Target: bacterial iron complex transport system ATP-binding protein.

Target sequence: MTLKISSLEVGYGKRQVVKGANLTVEKGELIGLLGSNGSGKSTLIKTIAGINSQTKGTITWNGDTDLTRLARKDLARIVAYVPQSIGLSFGLDIREAVLLGRTPYFGTRPRDEDWAHVDAAMERMGLDELGDRAVTELSGGQGQRVLIARALAQDPQILLLDEPTSALDIRYQWQTLEVARDVTRKNNVAAVIAIHDLNQAARFTDRVVFLQDGVVIAEGRPAEVYSPELIKRVYGVDVELSTHKGFVQVHPLSEHGHAQLGLQPATSEPVRAPRLAEQREYATA

Starting minibinder sequence: MVFKKLLEKHLKELDKALQKLAKKAAGGKKSKKVKMEVEEEDGIATVTIDLTGVKAPLFDVMMEIFAFVIFGAAEVSYDKDTDKITLIFDVED

Predicted starting complex, target first:
Amino acid sequence: MTLKISSLEVGYGKRQVVKGANLTVEKGELIGLLGSNGSGKSTLIKTIAGINSQTKGTITWNGDTDLTRLARKDLARIVAYVPQSIGLSFGLDIREAVLLGRTPYFGTRPRDEDWAHVDAAMERMGLDELGDRAVTELSGGQGQRVLIARALAQDPQILLLDEPTSALDIRYQWQTLEVARDVTRKNNVAAVIAIHDLNQAARFTDRVVFLQDGVVIAEGRPAEVYSPELIKRVYGVDVELSTHKGFVQVHPLSEHGHAQLGLQPATSEPVRAPRLAEQREYATA
Amino acid sequence: MVFKKLLEKHLKELDKALQKLAKKAAGGKKSKKVKMEVEEEDGIATVTIDLTGVKAPLFDVMMEIFAFVIFGAAEVSYDKDTDKITLIFDVED
Repeated sequence: MTLKISSLEVGYGKRQVVKGANLTVEKGELIGLLGSNGSGKSTLIKTIAGINSQTKGTITWNGDTDLTRLARKDLARIVAYVPQSIGLSFGLDIREAVLLGRTPYFGTRPRDEDWAHVDAAMERMGLDELGDRAVTELSGGQGQRVLIARALAQDPQILLLDEPTSALDIRYQWQTLEVARDVTRKNNVAAVIAIHDLNQAARFTDRVVFLQDGVVIAEGRPAEVYSPELIKRVYGVDVELSTHKGFVQVHPLSEHGHAQLGLQPATSEPVRAPRLAEQREYATA
Repeated sequence: MVFKKLLEKHLKELDKALQKLAKKAAGGKKSKKVKMEVEEEDGIATVTIDLTGVKAPLFDVMMEIFAFVIFGAAEVSYDKDTDKITLIFDVED
């Protein structure tokens, strides 16, 4: 069962943002979508979610379902979209906020089945004891878990996460990524996550896709596809690679490079001169 | 980023849904229309939904808004003192 994006073009007026993208995502697979700001990552995800419309190409599910022709309610039964961490400031409790994911399935009143989906999503996200608390009382990490739980309550076959960690501190970032990976596998969904941190992508995703100027320029397992040359091309940052506990790690060679890649500083000492003799290249795993 | 043209289409559909909800919640009595205003500045669209005098419960309004969650709001908030919901979108022309 496969999400397939074929020759997808997305643009407005004279500007094309996605310029013929091809992508395939299998059930149970979490794909990391990487690239610098302006590369088309969010536009691609939002187009799959039906938020934006393609100018050319196709988005198909399971061989024959054209997602771009579905009514919004029918699309919402297949695709769930988790936005970048958004401000939630309204007077619903957590259980009610998660129930909003069931709106594709009921007319006027939730059924017992809808509450069963809500309760399962809340348990999956560690929210089951917090259901009566107001959404406004939550930390940023708990708020993001509510957004993911709401998406899970939709019972999707496709899960799209649009920079879900960008506004979270490091503890909540890791918790969110662990949940996304676990849900992808346990619920056997096809998942795409737009992510900045190359090391988080290497740790939590099954494959990565590098997007540059609206096109896919590389894809594969992080340990196989990451190279100093590719990262320099996409992000403009000189790096070295290593392997730690079976995962490839990216080490920017400058403090500016840590910020561009969204990484914690590896060192406080700036480097002004070329470091050719000190660069280190690790074998792919 | 959301394309302005598509956002406008989605908001038009949302507006129709909210007016139907407000009419139904009034139960045959007159209800004020839901007022929706859109302001755009520097690539940010701010949508204000004024519920003053509208009899629909907040939960039911939020259900309609989240039926359109697919249009990618960056922020959803409610101010109980003004009875206004605010949606923030990052937009492109």

All structures and effects on binding below were computed, not measured, and are best read as plausible estimates.

## Variant 1: F68H

F68H was classified as neutral for predicted affinity. In binder helix 2, His68 lay against target Arg72 as phenylalanine had, and added a backbone hydrogen bond to it. Binder Glu75 and Val76 lost contacts with target Gly87, possibly offsetting that gain. The starting design remained the incumbent.

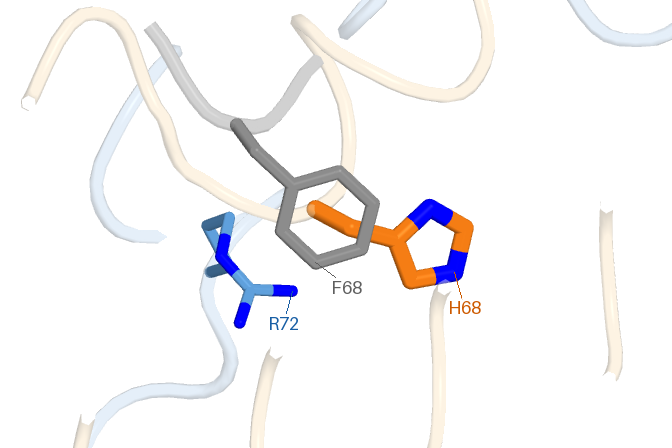
F68H beside target Arg72, with the old side chain gray, the new one orange and target residues blue. Dashes in these pictures mark polar contacts in a single prediction; only those that persist from model to model count as bonds in the text.

## Variant 2: H10F

The modelled grip of the H10F variant loosened. His10, in binder helix 1, had hydrogen-bonded to target Arg72, which a phenylalanine side chain cannot do. The variant could not be placed reliably, leaving that explanation tentative, and was dropped.

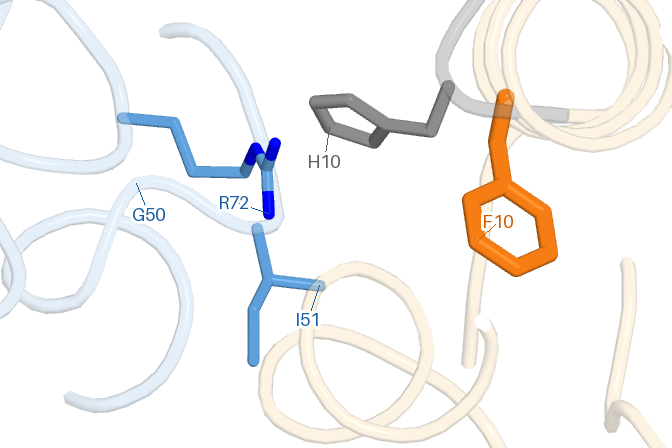
H10F with target Gly50, Ile51 and Arg72.

## Variant 3: H10S/V76W

With H10S/V76W, predicted binding came out weaker than for the incumbent. Binder His10 had bonded to target Arg72, while Val76, in binder strand 3, had touched target Ile86 and Phe90 and paired with the backbone of Gly87 and Ser89. Serine may be too short or tryptophan too bulky, but no dependable pose emerged. Neither mutation was kept.

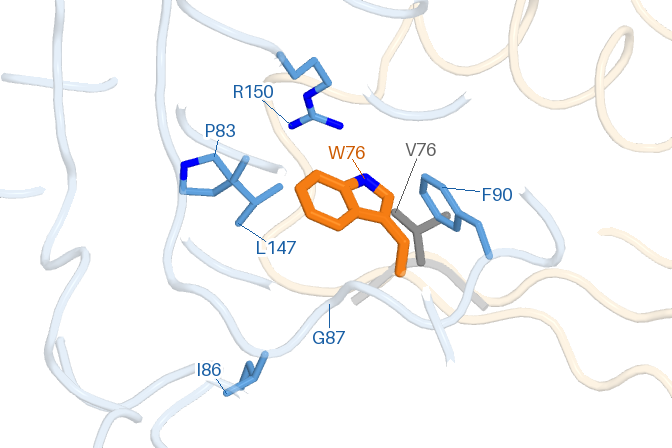
V76W with nearby target residues, including Ile86, Gly87 and Phe90.

## Variant 4: F68W

Computed binding after F68W remained comparable, and the incumbent stood. The larger ring still rested on target Arg72, suggesting that extra aromatic surface offered little here. Binder Glu75 lost contact with target Gly87.

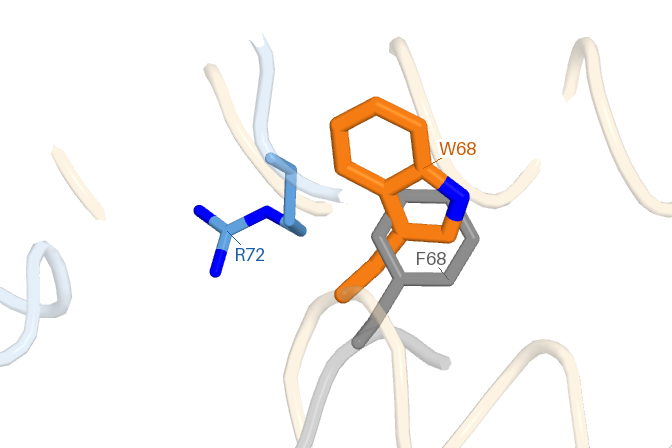
F68W beside target Arg72.

## Variant 5: F3I/K24E

F3I/K24E was predicted to be affinity-reducing and was discarded. Phe3, in the binder's N-terminal loop, had nestled against target Val10, Gly11, Tyr12 and Asn52, whereas Lys24 in helix 1 only grazed target Thr108. Position 3 thus had more to lose, but the variant's pose was uncertain and neither mutation was tested alone.

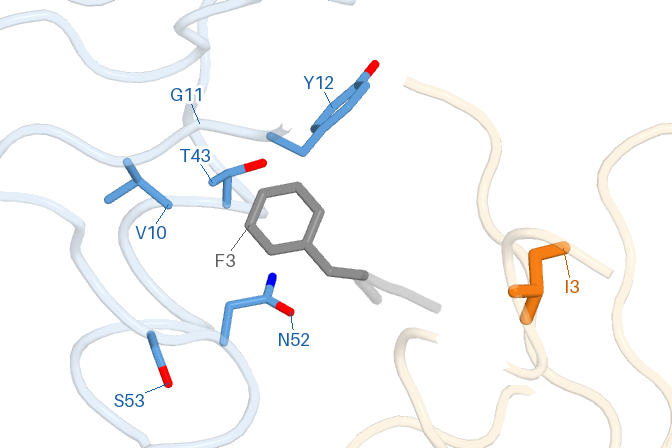
F3I laid onto the earlier design's pose, near target Val10, Gly11, Tyr12 and Asn52.

## Variant 6: F68V/A74R

The expected grip of the F68V/A74R variant neither tightened nor loosened. Binder Val68 exchanged packing against target Arg72 for a backbone hydrogen bond, and Arg74 in strand 3, like alanine before it, only brushed target Ile86. Binder Leu58 gained contact with target Gly91, while binder Glu75 and Val76 lost contacts with target Gly87. These shifts may have cancelled out, and the incumbent was retained.

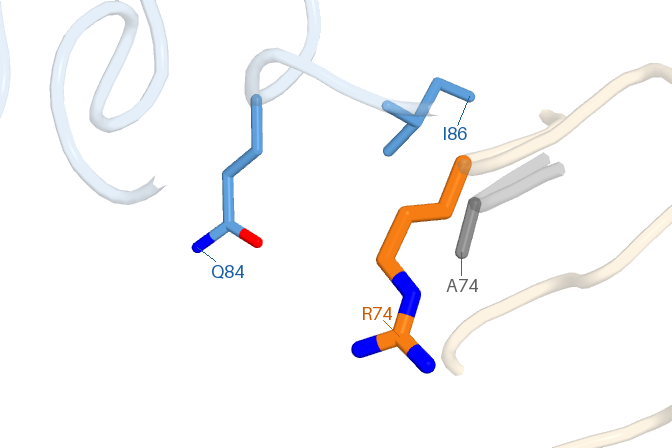
A74R with target Gln84 and Ile86.

## Variant 7: F3K/A74K

With F3K/A74K, predicted binding came out far stronger, and this variant became the incumbent. Binder Lys3 gave up some of phenylalanine's packing but kept contact with target Tyr12 and the backbone bond to Asn52, adding hydrogen bonds to the backbone of Gly11 and Ser53. Lysine plausibly suited this site because its aliphatic stem can lie on a ring while its amine reaches carbonyls.

Binder Lys74 formed a backbone hydrogen bond with target Gly87, which alanine had scarcely touched, and binder Phe71 gained packing against target Arg150. The contributions of the two mutations could not be separated.

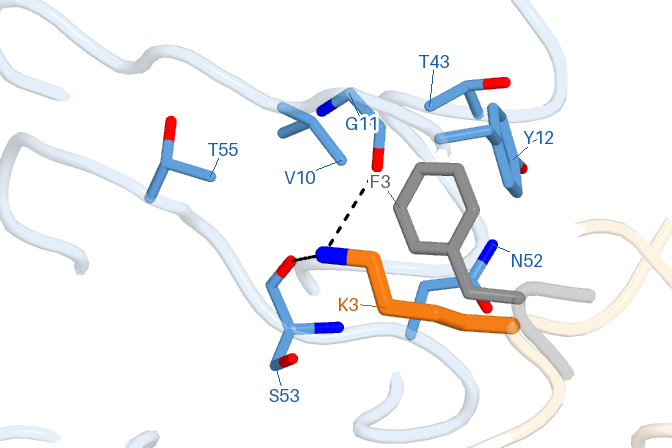
F3K with surrounding target residues, including Gly11, Tyr12, Asn52 and Ser53.

## Variant 8: F68Q/V76N

Modelled binding deteriorated after F68Q/V76N, which was not retained. Binder Gln68 traded packing against target Arg72 for a backbone hydrogen bond. Binder Asn76 touched target Gly87 and Leu88 but lost valine's contact with Phe90 and its backbone pairing with Gly87 and Ser89. Binder Ile70, Phe71 and Lys74 also lost contacts. A polar amide in this hydrophobic site may have unsettled the strand, although V76N was not tested alone.

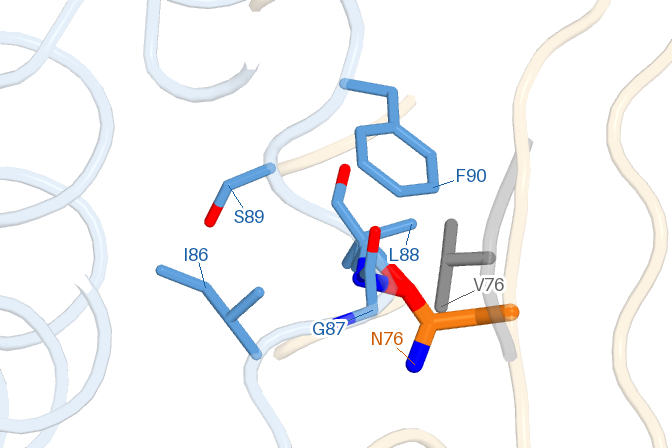
V76N with target Ile86 through Phe90.

## Variant 9: F59Y

F59Y was classified as reducing predicted affinity and was set aside. Phe59, in binder helix 2, had sat against target Leu92, Glu96, Leu99 and Leu100, whereas tyrosine retained only Leu92 and Glu96. Its hydroxyl was probably poorly accommodated among the leucines.

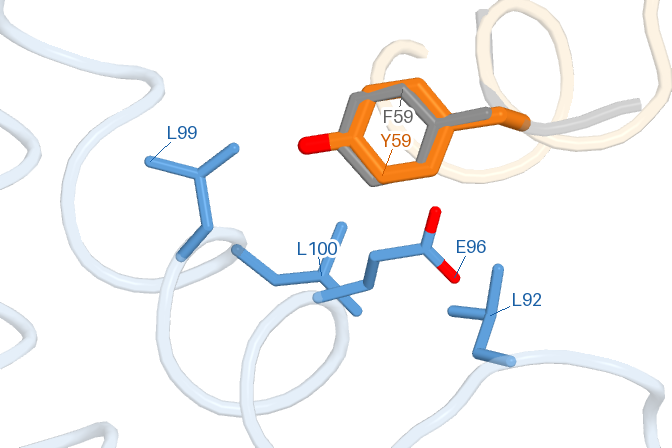
F59Y with target Leu92, Glu96, Leu99 and Leu100.

## Variant 10: E13N/F59Y

The computed grip of the E13N/F59Y variant loosened greatly, leaving the incumbent in place. In binder helix 1, neutral Asn13 lost glutamate's salt bridge to target Arg72 and found no stable partner. Binder Tyr59 retained only target Leu100, and binder Lys3, Phe71 and Asp93 also lost contacts. The decline exceeded that of F59Y alone, suggesting that the salt bridge mattered.

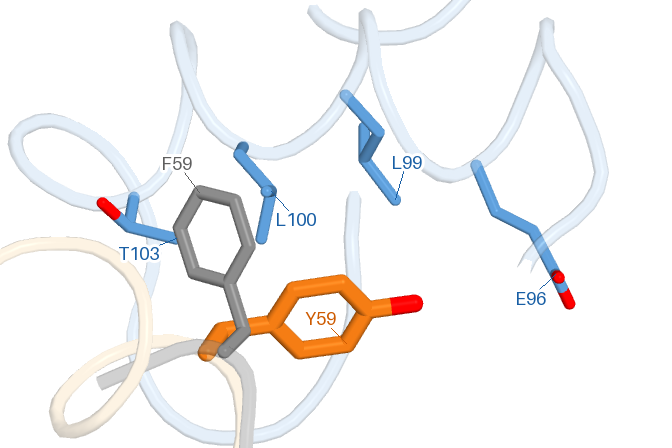
F59Y with the old binder laid onto the new pose, near target Glu96, Leu99, Leu100 and Thr103.

## Variant 11: V2S

With V2S, predicted binding came out about equal to that of the incumbent, which was kept. This binder loop position appeared peripheral: valine skimmed target Tyr12, Ile51 and Asn52, and serine skimmed Gly13. Binder Met1 and Lys3 lost contacts, perhaps balanced by gains at binder His10 and Asp93.

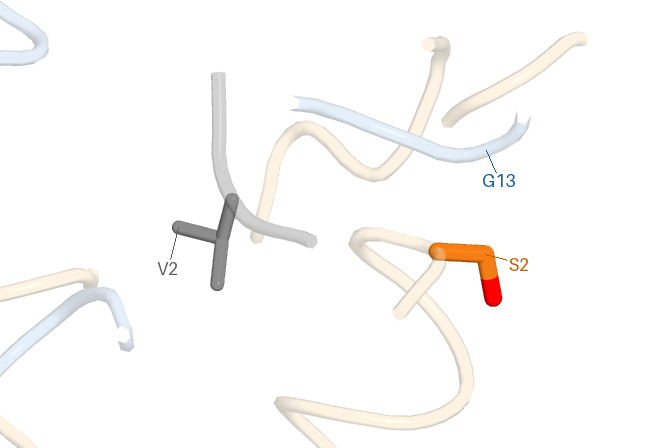
V2S near target Gly13, with the old binder laid onto the new pose.

## Variant 12: A67Q

Expected binding after A67Q remained comparable, and the mutation was not adopted. Ala67, in binder helix 2, had made a backbone hydrogen bond to target Arg72. Glutamine made only glancing contact with Arg72 and Thr103, its longer side chain apparently finding no useful partner.

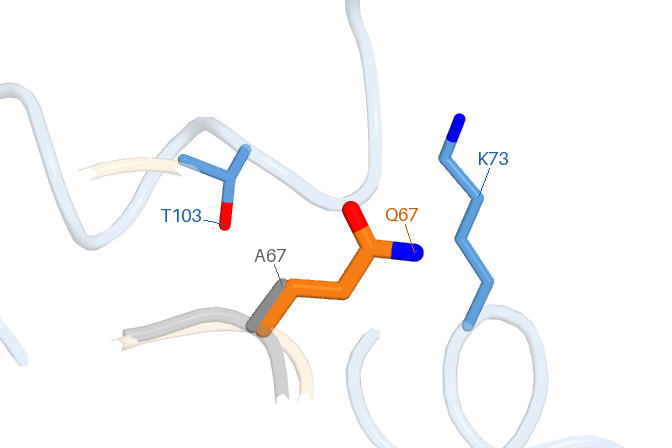
A67Q with target Lys73 and Thr103.

## Variant 13: M63S

M63S was predicted to be affinity-enhancing and was carried forward. Met63, in binder helix 2, had packed against target Leu100, Thr103 and Phe106, while serine only lightly met the first two. However, binder Phe59 now reached target Thr103 and Phe106, and binder Leu58 reached target Leu92. The smaller residue may have let its neighbours settle closer, outweighing a lost contact between binder Ile70 and target Ile86.

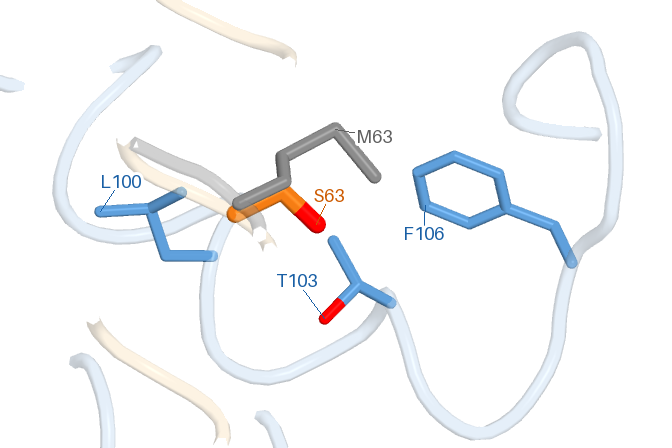
M63S with target Leu100, Thr103 and Phe106.

## Variant 14: F68H

When F68H was added to F3K/M63S/A74K, the modelled grip tightened, and the variant became the incumbent. Binder His68 lay against target Arg72 as phenylalanine had, so local contacts did not explain the gain. Elsewhere, binder Leu6 and His10 engaged target Ile51, while binder Met1 and Lys3 lost contacts. Since F68H had been neutral in the starting design, its effect apparently depended on the background.

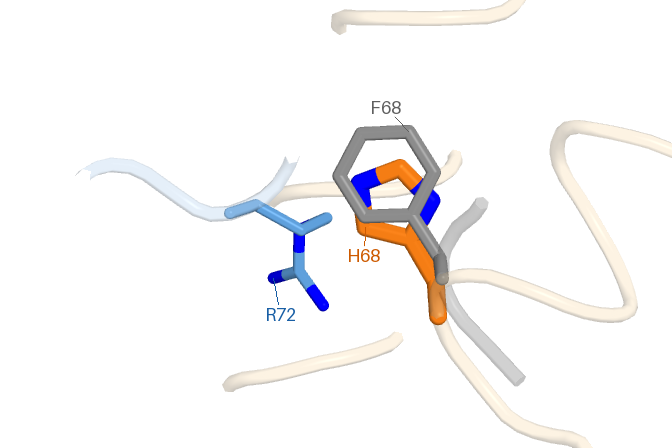
F68H next to target Arg72.

## Variant 15: H10E/A73S

With H10E/A73S, predicted binding came out weaker, and the incumbent stood. Binder Glu10 gave up histidine's packing and hydrogen bond with target Ile51 for a salt bridge to Arg72. Binder Glu13 lost its own bridge, suggesting competition for the arginine. In a binder loop, Ser73 only grazed target Ile86, where alanine had packed. Binder Leu6 and Ile70 also lost packing, although Met1 and Lys3 gained contacts. Either mutation could have been responsible.

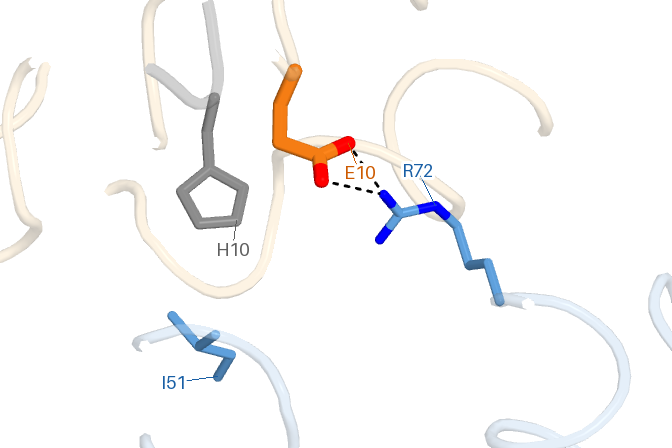
H10E with target Ile51 and Arg72.

## Final design and target preferences

The best design was variant 14, which carried F3K/M63S/F68H/A74K. It was predicted to bind far better than the starting design, with a confidently modelled interface.

Final sequence: MVKKKLLEKHLKELDKALQKLAKKAAGGKKSKKVKMEVEEEDGIATVTIDLTGVKAPLFDVMSEIFAHVIFGAKEVSYDKDTDKITLIFDVED

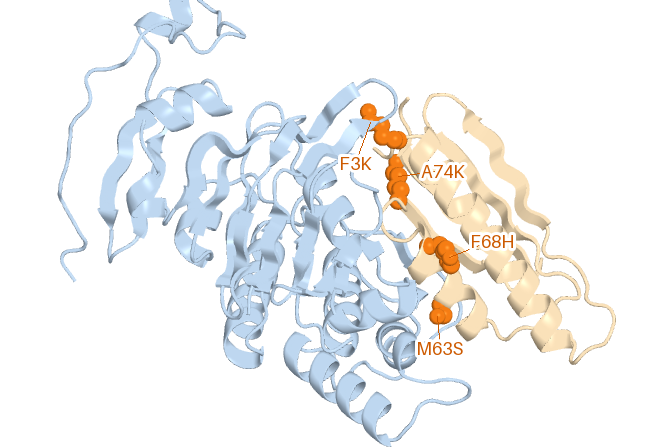
The final complex, with the target pale blue, the binder pale orange and side chains differing from the start as orange spheres.

The predictions favored a hydrophobic face on binder helix 2, formed by Leu58, Phe59, Met62 and Phe66, over target Phe90, Leu92, Leu99, Leu100 and Phe106. Beside it they preferred a small serine at position 63, which in the final model hydrogen-bonded to target Thr103. Binder Lys74, Val76 and Tyr78 paired with the backbone of target Gly87 and Ser89, with compact, nonpolar valine apparently suiting position 76. Nonpolar binder Ile70 and Ala73 covered target Ile86.

Around target Ile51 and Arg72, the favored binder had leucine at position 6, histidines at 10 and 68, and an acidic residue at 13. Lysines at 3 and 74 were favored as a pair, with Lys3 resting on target Tyr12. Binder positions 2 and 67 tolerated the mutations tried.

The predictions argued against adding a hydroxyl to binder Phe59 or replacing His10. From combined mutations only, they also disfavored removing the charge at 13 or placing a bulky or polar side chain at 76.